# Swapping side chains on a minibinder for an Xre/MbcA/ParS-like antitoxin domain

The target was an antitoxin Xre/MbcA/ParS-like toxin-binding domain-containing protein from Actinomycetota.

Target sequence: MTPAPPPPEGRLLVGPFLTEREFERRVHAPRGSVRDHAFLLRIDGLLSLEPVYPVFQLDGDVVRADMAWLVTLLKKTMSDLDACDWVYRHSDSLAGLTPIEWLNRSLSLEEAARAIPHG

Starting binder: MKKFKISFEVLVEIFKKVEKEFKSPAEKAAFLEFVLASPEEMEEAFEKLLKMMSKEDKKKFVKLVDSLESRLGKPELKKYKEKIKKQ

In silico complex, binder last:
């Protein structure tokens, strides 16, 4: 598990991060089966050429289904890196909560989706 | 934190099937909220989803629940499938 460096351009990158093999082992997935899912956040080039997966999208040994759904929407309009940043920023449209706090309180997924910037 | 936990393999299947069957992000969200709901919260989530569903969407709901029912381990899903069939 590799600690994240501070974001260079004011982005929030909240660790810990797992390598692909660590992620696969954590969620009990076959080798090579976690690549290229629209519902997963994967960061390339952060620390090395090896991709890493932020732990905040997990609940123990499972992918958080609420976060996974929100990620599919985020990745239609932004990079994985920008999505990682957004989920930890306070939002006025979410009553001052961050998106991750919103989801942790089991508040409306539809409201979280409406808070996604469109540009 | 209080969400129903779903294994990686089942989650992949859910997203694949939901993406295939529903066009609207709002319907996808409502279906996921329903699937993730505790038994106490399923009725409210179902009523929200029901308001959004066309007749064709109701057929898709039954089809999805049939394919996922045993994989999710939520016997309560049968009740809601039957409610749709009585529409």
């Amino acid at each position: 598990m590799t600690p994240a460096p501070p974001p260079p351009e004011g982005r929030l990158l909240v660790g810990p991060f797992l390598t692909e093999r660590e992620f696969e082992r954590r969620v009990h997935a076959p080798r090579g089966s976690v690549r290229d899912h629209a519902f997963l956040l994967r960061i390339d080039g952060l620390l090395s050429l090896e991709p890493v997966y932020p732990v905040f999208q997990l609940d123990g040994d499972v992918v958080r289904a609420d976060m996974a759904w929100l990620v599919t929407l985020l990745k239609k309009t932004m990079s994985d890196l920008d999505a990682c940043d957004w989920v930890y920023r306070h939002s006025d449209s979410l009553a001052g909560l961050t998106p991750i706090e919103w989801l942790n309180r089991s508040l409306s997924l539809e409201e979280a989706a409406r808070a996604i910037p469109h540009g | 934190m209080k969400k129903f936990k779903i294994s990686f393999e089942v989650l992949v299947e859910i997203f694949k099937k939901v993406e295939k069957e529903f066009k609207s992000p709002a319907e996808k969200a409502a279906f996921l909220e329903f699937v993730l709901a505790s038994p106490e919260e399923m009725e409210e989530a179902f009523e929200k989803l029901l308001k959004m569903m066309s007749k064709e969407d109701k057929k898709k709901f039954v089809k999805l629940v049939d394919s996922l029912e045993s994989r999710l381990g939520k016997p309560e899903l049968k009740k809601y499938k039957e409610k749709i069939k009585k529409q």

Every structure and outcome here was computed, and none was measured in an experiment.

## 1. K5H and V12Y

The first variant changed two binder residues: K5, which formed a salt bridge with the target's D59 and lay against V62, and V12, which rested on the target's H37 and F39. Predicted binding was far weaker. No reliable bound arrangement emerged. Tyrosine may have been too bulky, or the salt bridge may have mattered, but the two effects could not be separated.

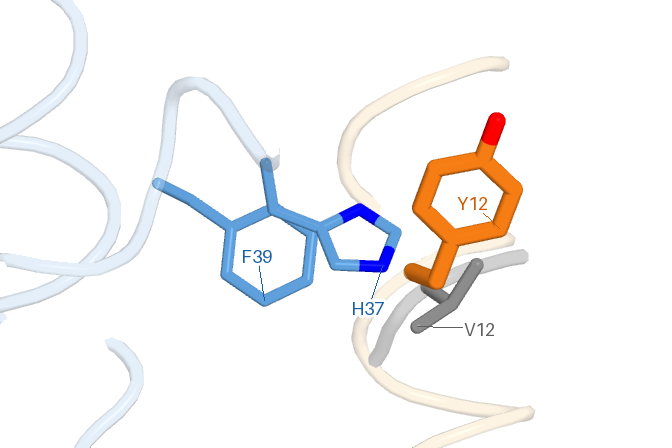
V12Y beside target H37 and F39, with the old side chain in gray, the new one in orange and target residues in blue. In every panel, a dashed line is a polar contact in that particular model; only those that persist from model to model count as bonds in the text.

## 2. S7Y and V12I

Back on the starting binder, S7 only grazed the target's V62, while V12 sat against H37 and F39. Enlarging both put the variant far behind in the prediction. Again the binder could not be placed with confidence. Both variants so far had enlarged V12, hinting at a tight space, though the accompanying swaps could have been responsible.

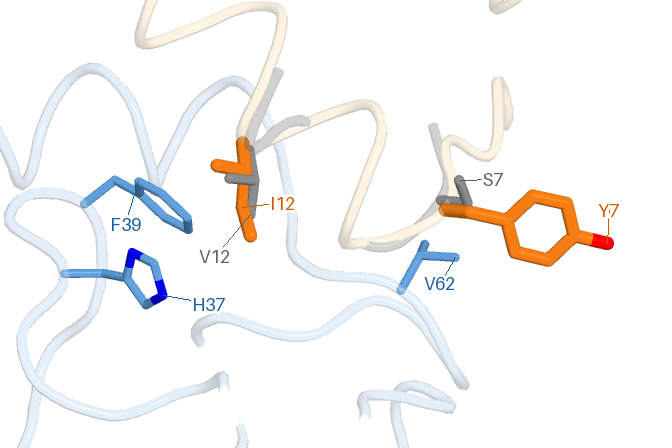
V12I and S7Y with target H37, F39 and V62.

## 3. K28Q

K28, on the binder's second helix, made only glancing contact with the target's W69. Glutamine was predicted to be advantageous, and this became the working design.

Q28 lay against W69 and hydrogen-bonded to it, while the binder's A29 gained contact with target L109 and E110. Glutamine's amide can accept a hydrogen bond from tryptophan's ring NH, which lysine cannot, and that probably helped seat the helix.

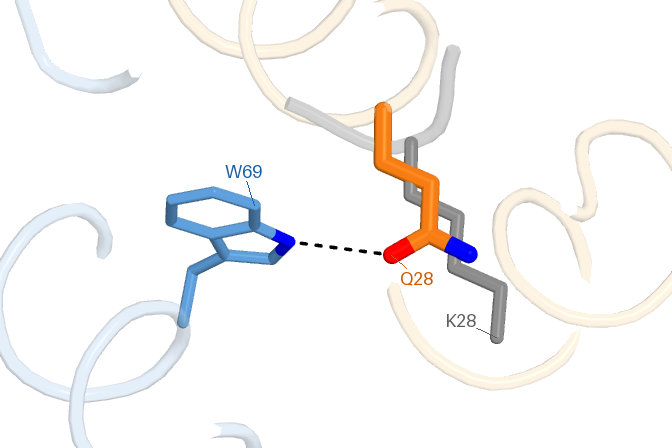
K28Q next to target W69.

## 4. Q28Y

Next, tyrosine replaced the glutamine that had just paired with the target's W69. Predicted affinity was much lower. Y28 merely brushed target T72, and the binder's A29 lost L109 and E110. The large, rigid ring apparently could not reproduce glutamine's fit against the tryptophan.

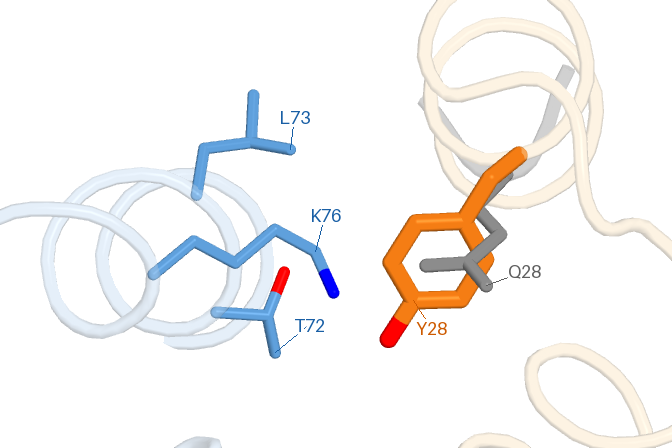
Q28Y with target T72, L73 and K76, the old binder overlaid on the new pose.

## 5. K5Y

In the working design, the loop residue K5 leaned on the target's V62. The predicted effect of tyrosine was strongly negative.

Y5 still touched V62, but the binder's K3 lost both its salt bridge with target D66 and its contact with S106, and Q28 lost its hydrogen bond. A ring here may have shifted the binder, which would also fit the earlier variant containing K5H.

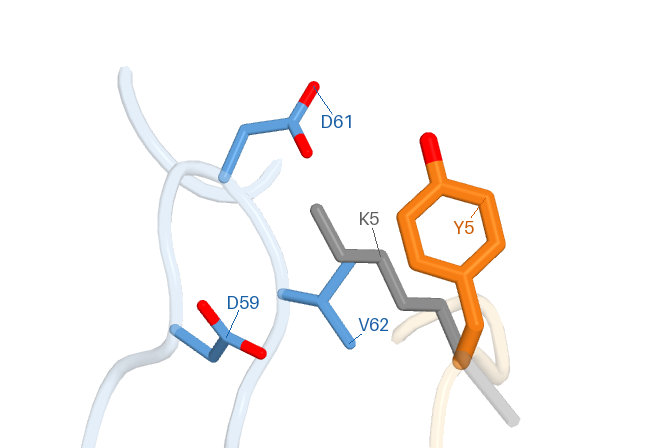
K5Y near target D59, D61 and V62.

## 6. F8V

F8, on the binder's first helix, nestled among the target's V27, A29, V34, F39 and V63. Shrinking it to valine was predicted to be severely damaging. No convincing complex formed in the model, presumably because valine was too short to fill this hydrophobic pocket.

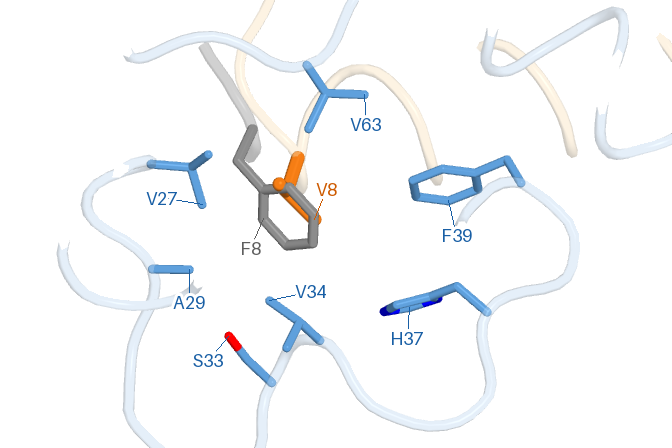
F8V among target V27, A29, S33, V34, H37, F39 and V63.

## 7. F8Y

This swap added a hydroxyl to the ring in that same pocket. It was predicted to be tolerated, with no clear gain, so the working design kept F8.

Y8 retained most of the packing, gave up target V63, reached P30 and hydrogen-bonded to S33 and H37. The aromatic ring seemed to be what mattered, and the new bonds may only have repaid the cost of taking a hydroxyl out of water.

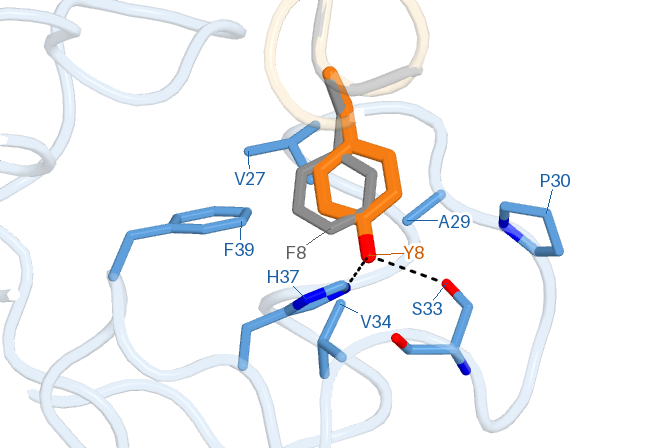
F8Y among target V27, A29, P30, S33, V34, H37 and F39.

## 8. F15M and L36R

The binder's F15 lay across target F39, A68, W69 and T72, and its L36 touched target A65. With both swapped, predicted binding was stronger, and both were carried into the working design.

M15 kept F39, A68 and W69 and traded T72 for A65. R36 formed a salt bridge with target D66, while the binder's K3 lost its hold on D66 and S106. Flexible methionine plausibly suited the uneven surface, and arginine the nearby negative charge, but neither swap was tested alone.

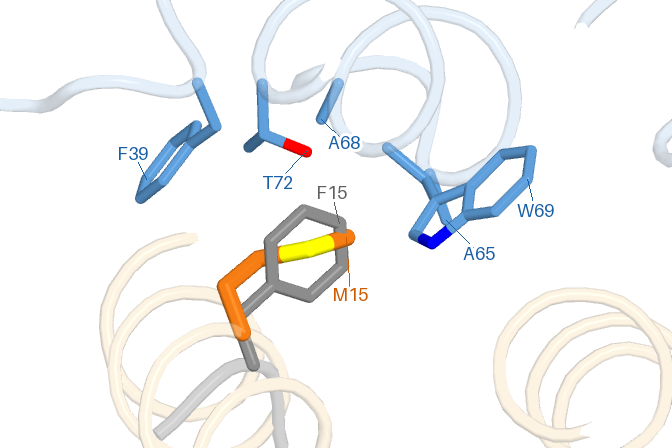
F15M with target F39, A65, A68, W69 and T72.

## 9. M15W

The new methionine, in contact with target F39, A65, A68 and W69, was changed to tryptophan. This variant came out far behind in the prediction.

W15 touched F39, W69 and T72 but neither alanine. The binder's L11 also came off A65, and Q28 off W69. The site had accommodated phenylalanine and methionine, so the larger double ring probably propped the surfaces apart.

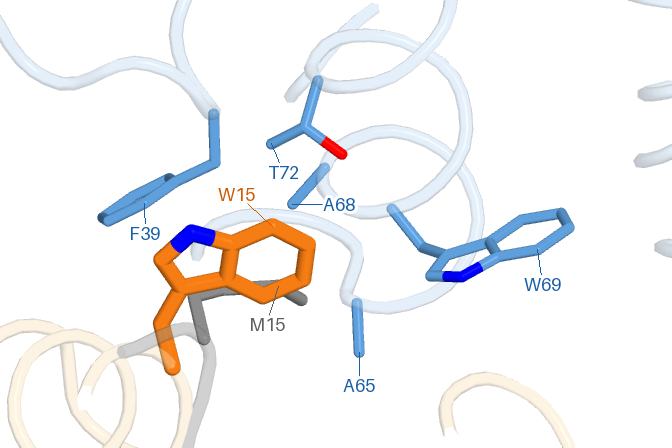
M15W with target F39, A65, A68, W69 and T72.

## 10. I6N

I6, in the loop before the binder's first helix, skimmed the target's V62, V63 and A65. With asparagine, predicted affinity was lower. N6 found no lasting partner, and the binder's P25 and R36 lost their packing on target W69 and D66, respectively. Even light hydrophobic contact may have helped position the binder.

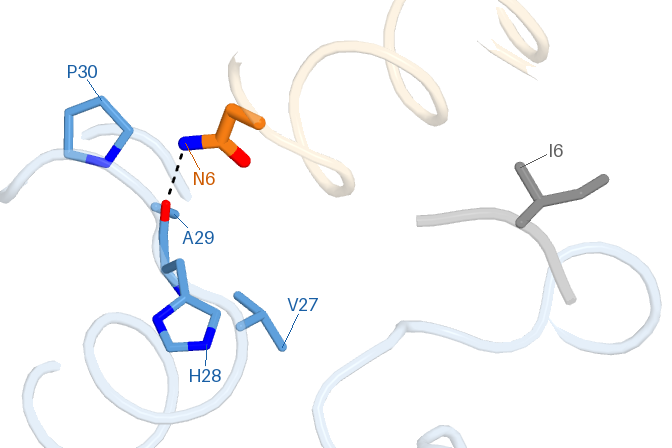
I6N with target V27, H28, A29 and P30, the old binder overlaid on the new pose.

## 11. F8S and R36N

Here small polar residues replaced both F8, in the target's hydrophobic pocket, and R36, the partner of target D66. The predicted effect was heavily negative, with no dependable placement of the binder. Given the F8V result, removing the ring was probably enough to explain this, leaving the cost of R36N unknown.

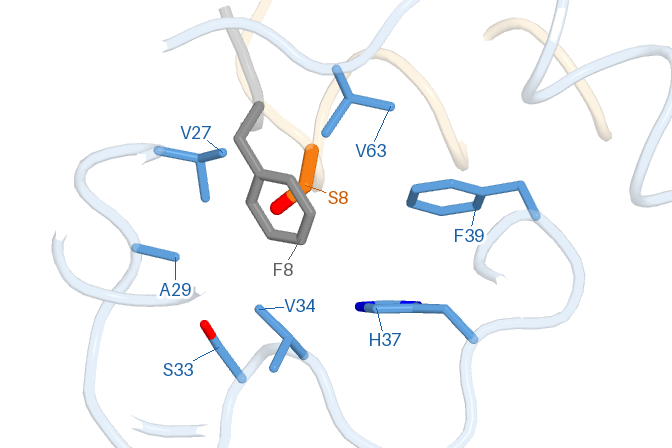
F8S among target V27, A29, S33, V34, H37, F39 and V63.

## 12. A29N

The binder's A29 was tucked against target W69, L109 and E110. Asparagine in its place weakened predicted binding.

N29 gained a hydrogen bond to E110, and the binder's P25 backbone gained one to W69. However, Q28 lost its own bond to W69, M15 left that ring, and L11 left target A65. The extra bulk likely disturbed more than the new bonds could repay.

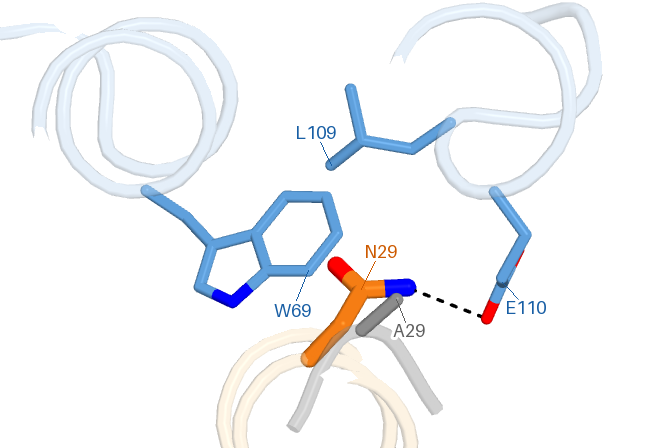
A29N with target W69, L109 and E110.

## 13. E19K

The binder's E19 was only just within reach of the target's K76. Reversing its charge left predicted affinity essentially unchanged, and the working design kept E19. K19 made a faint contact with target T72, suggesting that this peripheral position contributed little in either form.

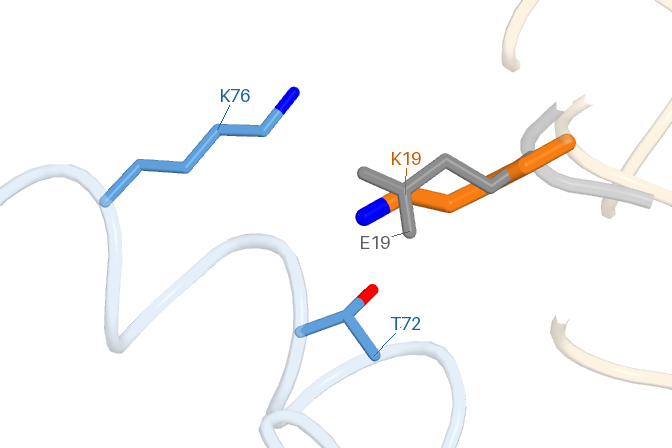
E19K near target T72 and K76.

## 14. Q28K

This swap restored the original lysine where Q28 had been hydrogen-bonding to the target's W69. The variant fell behind in the prediction. K28 rested on W69 without the bond, and the binder's M15 and P25 lost target A68 and W69, respectively. Glutamine had now beaten lysine in both directions, supporting a role for its amide.

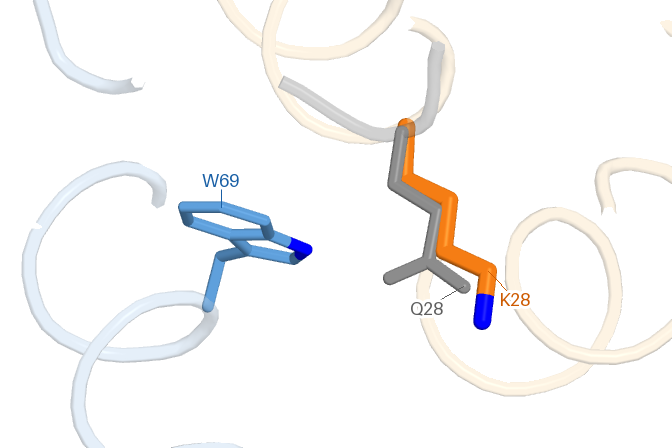
Q28K next to target W69.

## 15. P25L

P25, on the binder's second helix, touched the target's W69. Leucine had a positive predicted effect and joined the working design.

L25 covered both W69 and L73. Elsewhere, the binder's L32 reached target L109, F8 reached L40, and E19 formed a salt bridge with K76. The longer hydrophobic side chain probably extended the packing around W69.

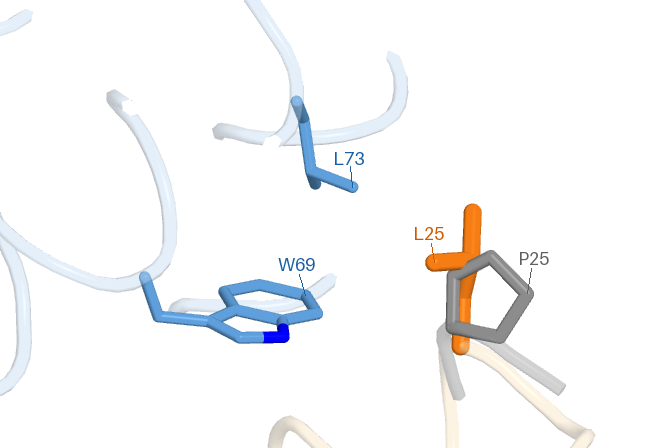
P25L with target W69 and L73.

## 16. A30N

The binder's A30 had no sustained contact with the target. Changing it to asparagine was predicted to be highly damaging, so A30 stayed.

N30 had no steady partner either, so the contacts did not explain the result. Asparagine favors helices less than alanine does and may have unsettled the binder itself.

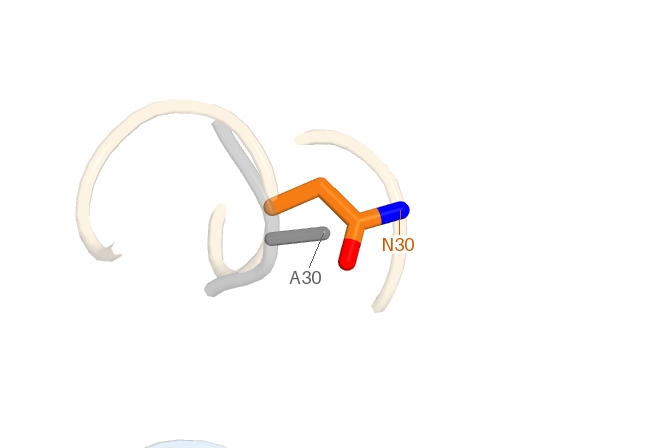
A30N, with no target residue near enough to be drawn.

## The final design

The best design was variant 15, carrying F15M, P25L, K28Q and L36R. Its predicted binding was far stronger than the starting binder's, and its interface was modelled with confidence.

Final binder: MKKFKISFEVLVEIMKKVEKEFKSLAEQAAFLEFVRASPEEMEEAFEKLLKMMSKEDKKKFVKLVDSLESRLGKPELKKYKEKIKKQ

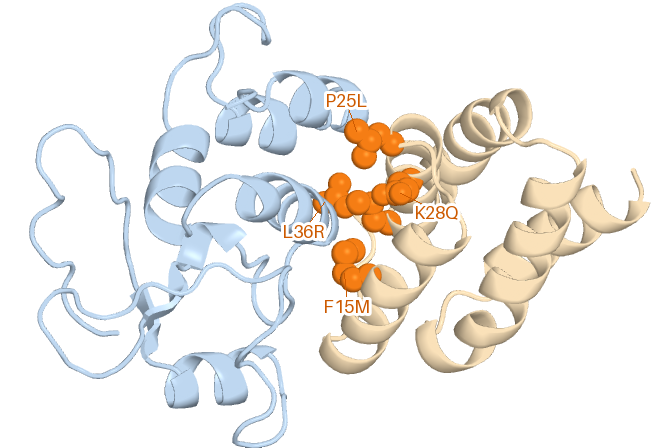
The final complex, with the target in pale blue, the binder in pale orange and the changed side chains as orange spheres.

## What this target wants

The predictions favored an aromatic ring, phenylalanine or tyrosine, at binder position 8, filling the pocket around target V27, A29, V34 and F39. Binder L11 and V12 continued the hydrophobic contact over F39.

Target W69 was the other center of the interface. The favored binder surrounded it with flexible methionine at 15, leucine at 25, hydrogen-bonding glutamine at 28, small alanine at 29 and leucine at 32. Nearby, binder E33 hydrogen-bonded to the backbone of target L109, and R36 paired with target D66, although neither contribution was isolated.

The predictions argued against small side chains at binder position 8, tyrosine at 5 or 28, tryptophan at 15, lysine at 28, and asparagine at 6, 29 or 30. Enlarging V12 remained suspect but unproven. Overall, they favored snug hydrophobic packing, with polar bonds added only where they left that packing intact.